The target is an acyl carrier protein from Flavobacteriaceae.

Target sequence: MDYIKKTIKDFFYEFIEDIELGDEEDYFESGIVNSLFAMQLVLFIEKTFKLQLTGEDLDIKKMNTINAVVELVNKKLEKVGQE

Starting nanobody (VHH), numbered sequentially along the chain: DVQLVESGGGLVQPGGSLRLSCAASESISNTLFMAWYRQGPGEQRELVAVIHIDGDAIYADSVKGRFTISRDNAKNMVYLLMSNLRPEDTAVYYCNRLYGEPWGQGTQVTVSS

Predicted starting complex, target first:
């Protein structure tokens, strides 16, 4: 498991103890998290990966699964490297 | 660029109410957070309220209990119902996605006796 994915999964499981969440499972639909979690996830990503997210990044399709969040972070890190 | 058009501002007496509207040029149905901000005379733009895609809302302490943010994703509209208005609520009000750009022209709210 790569570093980015492990880091993101560890954050999720701090909030959803004892509940298994698949990497492609939509956690908004499950109701196991709330709007506070969504905001904390955004702050965690920015601090941990030293990124700045934009309004276009804060889209449910880009953040509704663990794999979606991983892809978003990878894409943002690629752009930083290109600057 | 998403264009945002704020409306519904005006002159109102202390204790009064206003309902602000925000029309977005693109769909907001997938946008995790929509927000209202305000900027008073000589002040920095400050966050007033945020609404999550599931309908939960968070408010600045200064407006909690008096303002209600809502969104209608089907109409691409965001609203701010303001009640029990105070002179310190006087500002230009802006809507946007959280961390969004660019900004609309805003709508002026003036609370004065």
């Amino acid at each position: 498991m790569d570093y980015i994915k492990k880091t993101i999964k560890d954050f999720f499981y701090e909030f959803i103890e004892d509940i298994e969440l698949g990497d492609e499972e939509d956690y908004f639909e499950s109701g196991i998290v709330n709007s506070l979690f969504a905001m904390q996830l955004v702050l965690f990503i920015e601090k941990t990966f030293k990124l700045q997210l934009t309004g276009e990044d804060l889209d449910i399709k880009k953040m509704n699964t663990i794999n979606a969040v991983v892809e978003l972070v990878n894409k943002k890190l690629e752009k930083v490297g290109q600057e | 660029d998403v264009q945002l058009v704020e409306s519904g501002g005006g002159l109102v007496q202390p204790g009064g109410s206003l309902r602000l509207s925000c029309a977005a040029s693109e769909s907001i149905s997938n946008t995790l957070f929509m927000a209202w901000y305000r900027q008073g005379p000589g002040e920095q733009r400050e966050l007033v309220a945020v609404i999550h895609i599931d309908g939960d809302a968070i408010y600045a302490d200064s407006v909690k209990g008096r303002f209600t943010i809502s969104r209608d994703n089907a109409k691409n509209m965001v609203y701010l119902l303001m009640s029990n208005l105070r002179p310190e609520d006087t500002a230009v009000y802006y809507c946007n996605r959280l961390y969004g750009e660019p900004w609309g022209q805003g709508t002026q709210v003036t609370v004065s006796s």

All structures and effects on binding described here are computed predictions rather than laboratory measurements.

## Round 1: N30M/D56G/Y99F

The N30M/D56G/Y99F variant is predicted to bind less tightly than the starting design, which remains the incumbent. Originally, binder N30 in CDR1 and Y99 in CDR3 make backbone hydrogen bonds to target I60 and G55, respectively, while D56 in CDR2 grazes target S35. The variant cannot be placed reliably on the target, so the loss cannot be traced to one mutation.

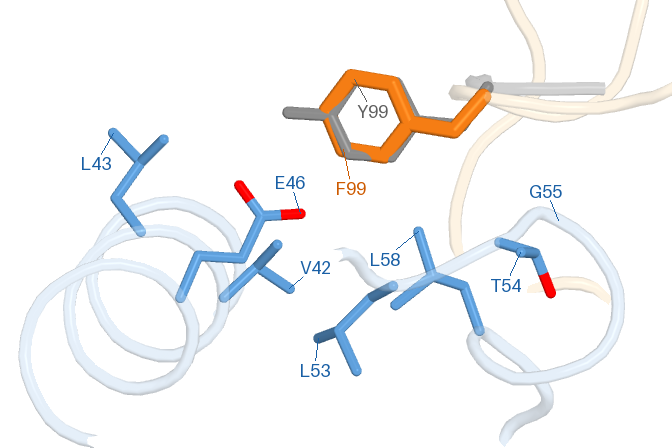
Y99F near target E46, T54, G55 and L58, with the old side chain in gray, the new one in orange and target residues in blue. Dashes in these pictures mark polar contacts in a single prediction; a bond that most other predictions lack is treated as absent in the text.

## Round 2: H52L

The computed verdict on H52L is improved binding. In CDR2, histidine lies against target F28 and S35, whereas leucine keeps only S35. Meanwhile, binder F33 gains contact with target L58. Replacing the polar ring may let neighboring hydrophobic groups settle together more closely. H52L is carried forward.

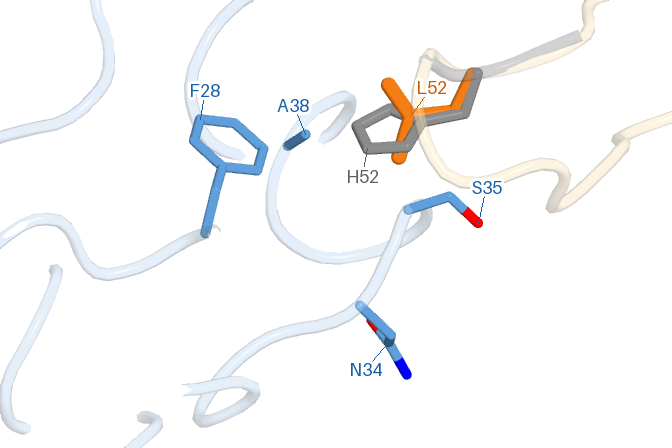
H52L beside target F28 and S35.

## Round 3: Y99N

With Y99N, the predicted interface is about as good as the incumbent's. Binder Y99 now hydrogen-bonds to target E46 and rests against T54 and L58. The shorter asparagine gives up E46 and L58 but bonds to the target's L53 backbone. The backbone bond to target G55 survives, and binder L98 adds another. These gains appear to offset the lost ring, and the incumbent stays.

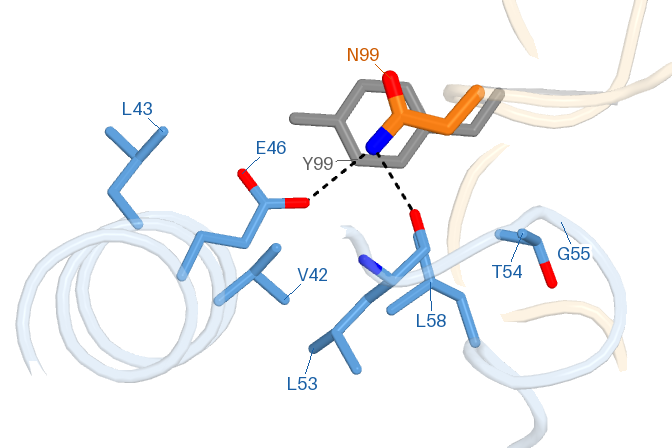
Y99N near target E46, L53, T54 and G55.

## Round 4: L52G/A57T/Y99N

The L52G/A57T/Y99N variant is expected to bind more tightly than the incumbent. In CDR2, G52 only brushes target S35, and position 57 has no lasting target contact before or after. Binder N99 again bonds to the backbones of target L53 and G55. Elsewhere, binder F33 gains target S35, and binder D56 gains target L36.

Removing the side chain at 52 may let the surfaces approach more closely. Y99N alone was neutral, which points to the CDR2 mutations or the combination without singling out either. All three are carried forward.

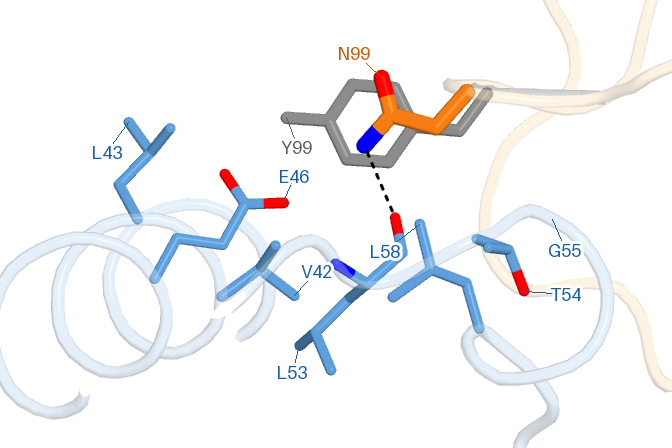
Y99N, one of the three mutations, near target L53, T54 and G55.

## Round 5: N30K

For N30K, the predicted verdict is greatly reduced binding. Lysine keeps this CDR1 position's backbone hydrogen bond to target I60 and its contacts with I60 and K61. However, it brings a positive charge close to target K61, and repulsion between the two is a plausible cause. The incumbent keeps N30.

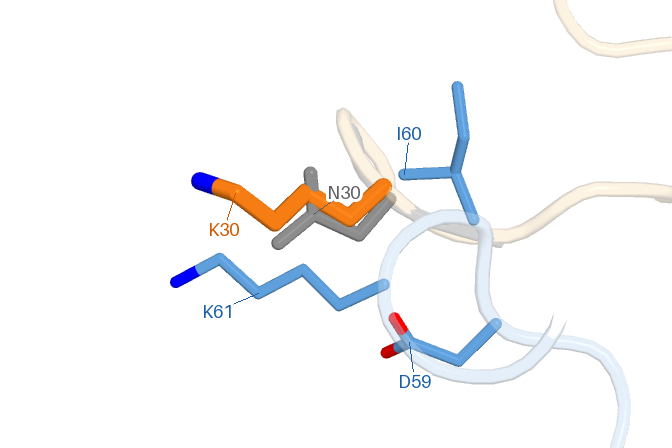
N30K beside target D59, I60 and K61.

## Round 6: L98I

The modelled interface for L98I is roughly equal to the incumbent's. Both side chains at this CDR3 position rest on target M39 and L58, and binder N99 picks up a hydrogen bond to target E46. This greasy patch seems to accept either branching pattern. L98 stays.

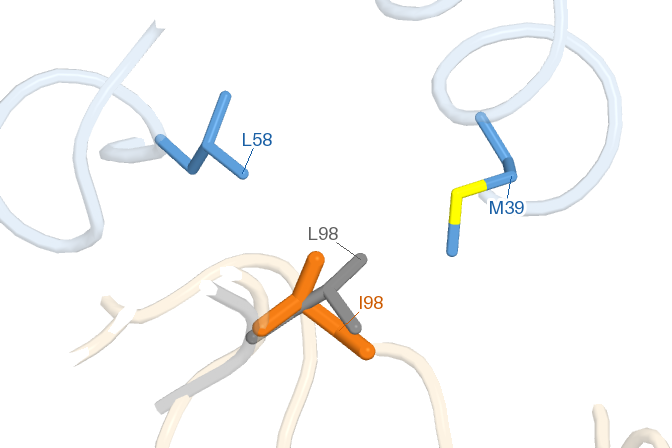
L98I with target M39 and L58.

## Round 7: N30R

The N30R variant is predicted to bind about as tightly as the incumbent. Arginine preserves the binder's contacts with target I60 and K61, including the backbone bond, and adds a salt bridge to target D59. Set beside N30K, this suggests that a positive charge here is tolerable when it finds an acidic partner. With no net gain, N30 stays.

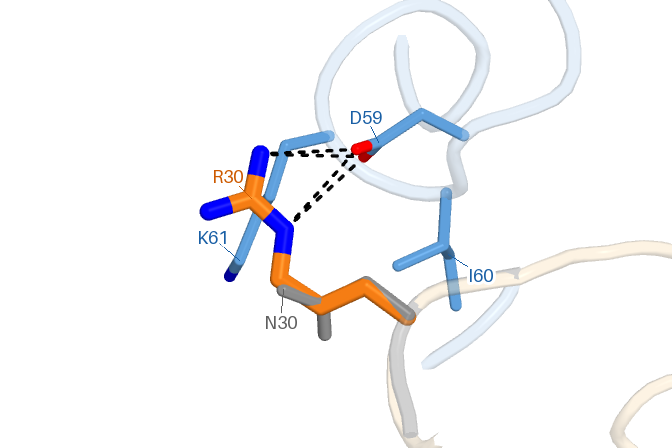
N30R beside target D59, I60 and K61.

## Round 8: G52T/I58F/L98H

The computed verdict on G52T/I58F/L98H is reduced binding. In CDR2, T52 adds a hydrogen bond to target S35, and F58 extends from target L36 to M39. In CDR3, H98 leaves target M39 and L58 for T54 and G55, bonding to the G55 backbone. Binder R97 also gains a salt bridge to target E56.

However, binder L32, F33 and D56 lose target F28, S35 and L36, respectively. The new polar bonds apparently fail to repay the lost packing, though no mutation is isolated. None is kept.

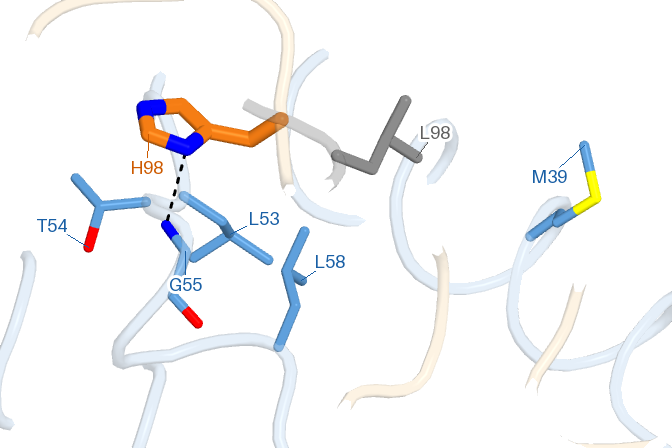
L98H among target M39, T54, G55 and L58.

## Round 9: N30Q/G52L/D56E

With N30Q/G52L/D56E, the predicted interface is far worse than the incumbent's. All three mutations add bulk, at binder positions facing target I60, S35 and L36, respectively. Crowding is possible, but leucine at 52 was accommodated earlier, and there is no trustworthy model of this complex to reveal the cause. The incumbent stands.

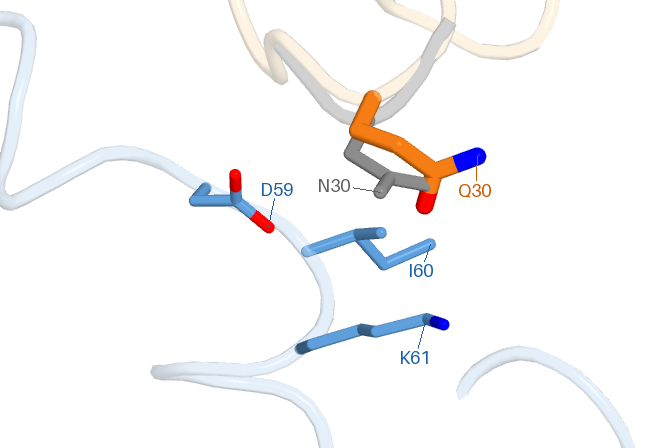
N30Q near target D59, I60 and K61.

## Round 10: L32N/R97K/N99E

The L32N/R97K/N99E variant is expected to bind far less tightly than the incumbent. Binder L32 in CDR1 ordinarily nestles among target F28, L58, D59, I60 and M63, while R97 and N99 in CDR3 meet target G55. The variant has no dependable binding geometry. Polar asparagine in a largely hydrophobic site is one suspect, and glutamate near acidic target E46 is another. All three mutations are dropped.

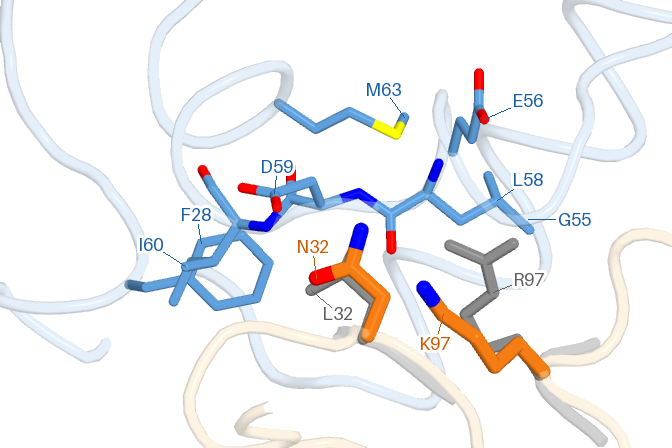
L32N and R97K, laid onto the earlier design's pose, with target F28, G55, L58 and I60.

## Round 11: N30K/L32Y/F33Y

For N30K/L32Y/F33Y, the modelled verdict is sharply reduced binding. In CDR1, tyrosine adds bulk and a hydroxyl at 32, and a hydroxyl at 33, where phenylalanine covers target S35, A38 and M39. No convincing complex emerges. The tyrosines may suit these snug sites poorly, but N30K alone already caused a large predicted loss, so their share is unknown. The incumbent is unchanged.

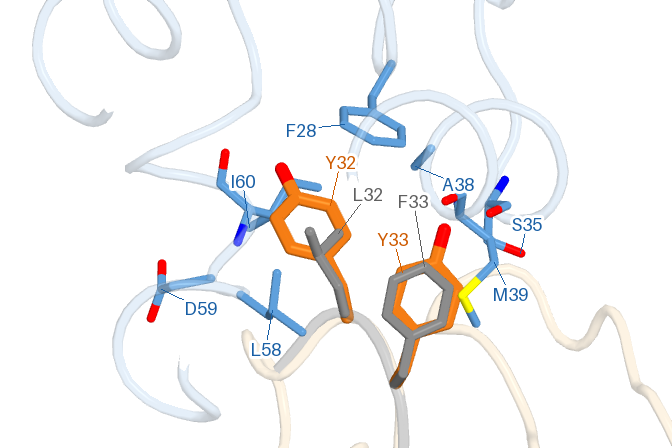
L32Y and F33Y, laid onto the earlier design's pose, with target F28, A38, M39 and L58.

## Round 12: F33L

The computed interface for F33L is on a par with the incumbent's. Leucine keeps target A38 and M39 and trades S35 for L36, while binder D56 gains a hydrogen bond to target N34. In this setting, a smaller hydrophobic side chain seems sufficient, perhaps helped by that bond. F33 is retained.

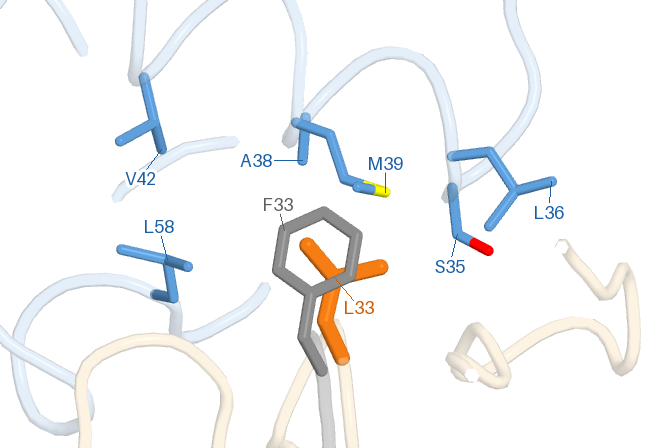
F33L near target S35, L36, A38 and M39.

## Round 13: D56K

The D56K variant is predicted to bind more tightly than the incumbent. Aspartate at this CDR2 position touches target L36, whereas the longer lysine lies against both N34 and L36. No salt bridge appears, so the benefit may come from extra packing, or from reversing a negative charge next to a target that is acidic overall. D56K joins the incumbent.

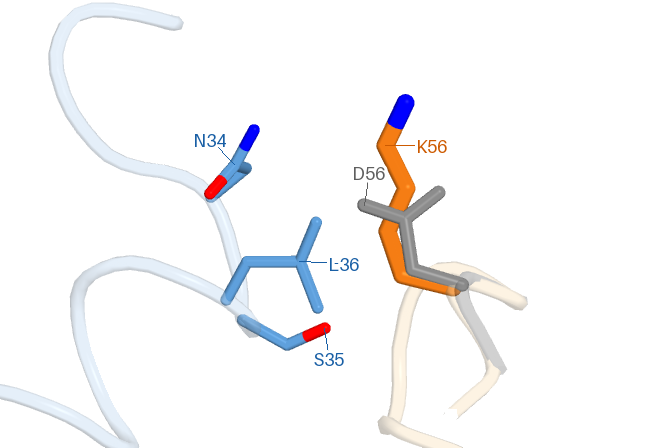
D56K beside target N34 and L36.

## Round 14: D54H

The predicted verdict on D54H is much weaker binding. Binder D54 in CDR2 makes hydrogen bonds to both the backbone and the side chain of target S35. With histidine, the binder's placement becomes uncertain. A bulky ring probably cannot reproduce the compact carboxylate's bonding geometry. D54 stays.

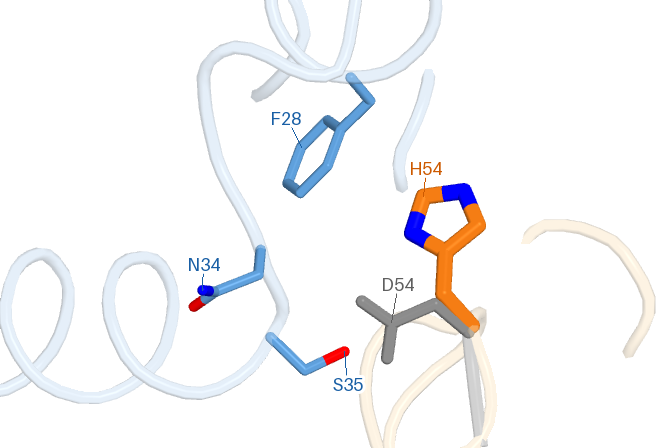
D54H near target N34 and S35.

## Round 15: F33L

With F33L, now alongside K56, the modelled interface is far worse than the incumbent's. Binder F33 here spans target S35, A38, M39 and L58, but leucine reaches only S35 and M39. The bond from binder D56 to target N34 that accompanied this mutation in round 12 is also unavailable. Tolerance for a smaller side chain thus seems to depend on the rest of the binder. F33 stays.

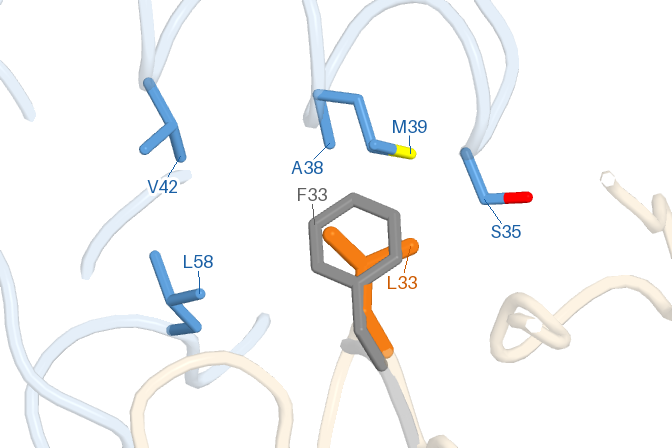
F33L among target S35, A38, M39 and L58.

## Round 16: T57F

The T57F variant is expected to bind about as tightly as the incumbent. Threonine and phenylalanine at this CDR2 position both just skim target L36, so the ring probably finds little surface to cover. T57 is retained.

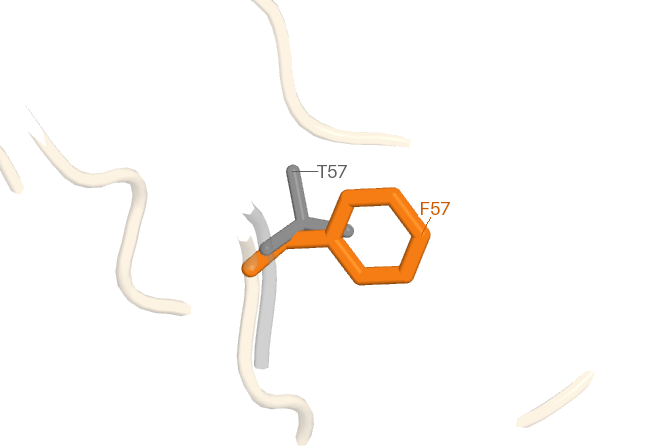
T57F, with no target residue close enough to be drawn.

## Round 17: L32I/L98T/N99G

For L32I/L98T/N99G, the computed verdict is greatly reduced binding. Binder I32 keeps its backbone bond to target L58 but loses F28. In CDR3, T98 leaves target M39 and only grazes T54, G55 and L58, while G99 has no persistent contact, forfeiting the bonds to target L53 and G55. Packing and hydrogen bonding erode together, so the blame cannot be divided. None is carried forward.

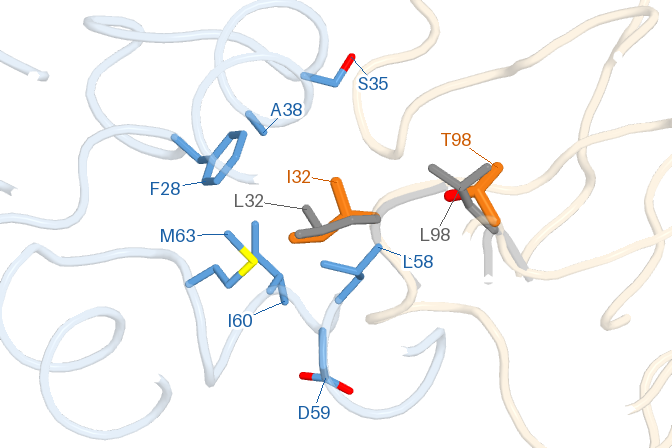
L32I and L98T with target F28, L58, I60 and M63.

## Round 18: T31A

The predicted interface for T31A matches the incumbent's fairly closely. Either side chain at this CDR1 position makes only glancing contact with target L58, suggesting that threonine's hydroxyl and methyl groups contribute little. T31 stays.

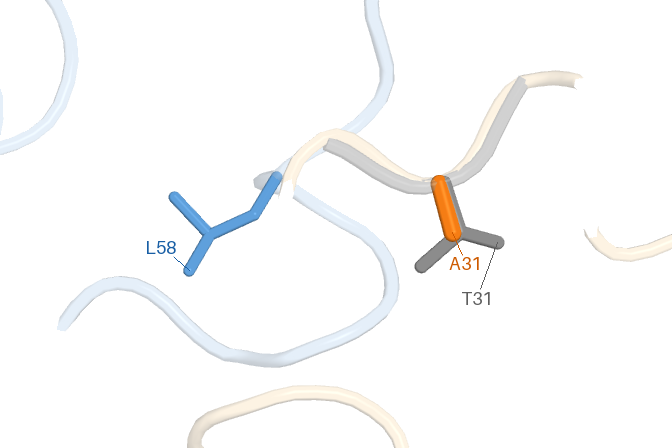
T31A near target L58.

## Round 19: F33H

The F33H variant is predicted to bind far less tightly than the incumbent. Histidine keeps target A38 and M39 and adds a hydrogen bond to the S35 backbone, but loses L58. One bond probably cannot make up for a smaller, more polar ring on this hydrophobic surface. F33 stays.

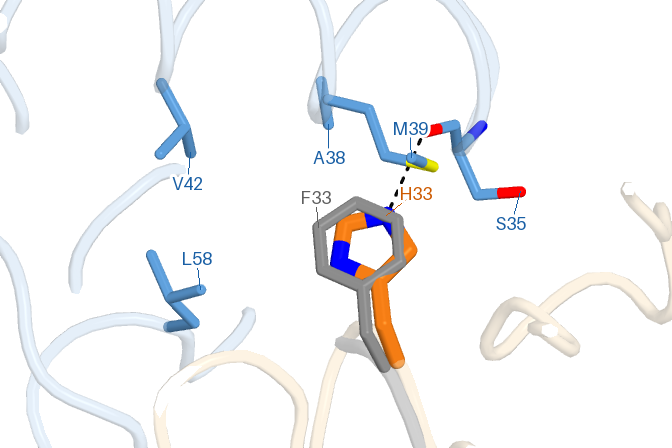
F33H among target S35, A38, M39 and L58.

## What the predictions favor

The best design is the incumbent from round 13, carrying H52G/D56K/A57T/Y99N relative to the start. It is predicted to bind far better than the starting nanobody, and its interface is modelled with confidence.

Final sequence: DVQLVESGGGLVQPGGSLRLSCAASESISNTLFMAWYRQGPGEQRELVAVIGIDGKTIYADSVKGRFTISRDNAKNMVYLLMSNLRPEDTAVYYCNRLNGEPWGQGTQVTVSS

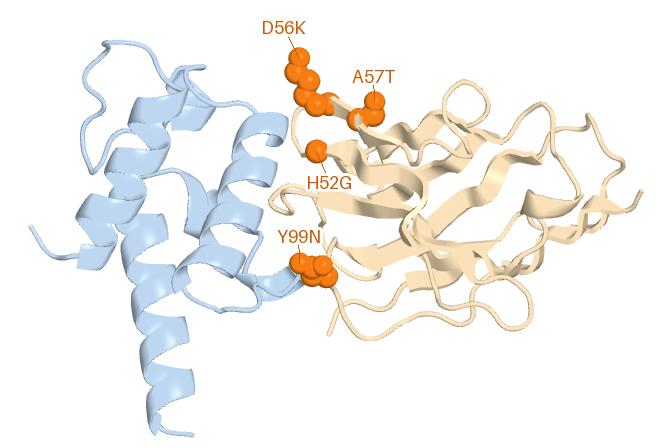
The final complex, with the target in pale blue, the binder in pale orange and side chains that differ from the start as orange spheres.

The predictions favor a hydrophobic center. Binder L32 fits among target F28, L58, I60 and M63, binder F33 covers target A38, M39 and L58, and leucine or isoleucine at 98 meets target M39 and L58. Binder I53 and I58 extend this packing to target I60 and to L36 and M39, respectively.

Around that center, they favor well-placed hydrogen bonds. Binder N30 and L32 pair backbone to backbone with target I60 and L58, D54 grips target S35, and N99 bonds to the backbones of target L53 and G55. In CDR2, lysine at 56 is preferred to aspartate, and glycine at 52 belongs to the best combination, although it was never tested alone. Positions 31 and 57 appear permissive.

The changes to avoid are histidine at 54, lysine at 30 beside target K61, and histidine at 33 or, with K56 present, leucine. Polar replacements at 32 and 98 also look unfavorable, though they were tried only in combinations. In these predictions, an added hydrogen bond or salt bridge seldom makes up for lost hydrophobic packing.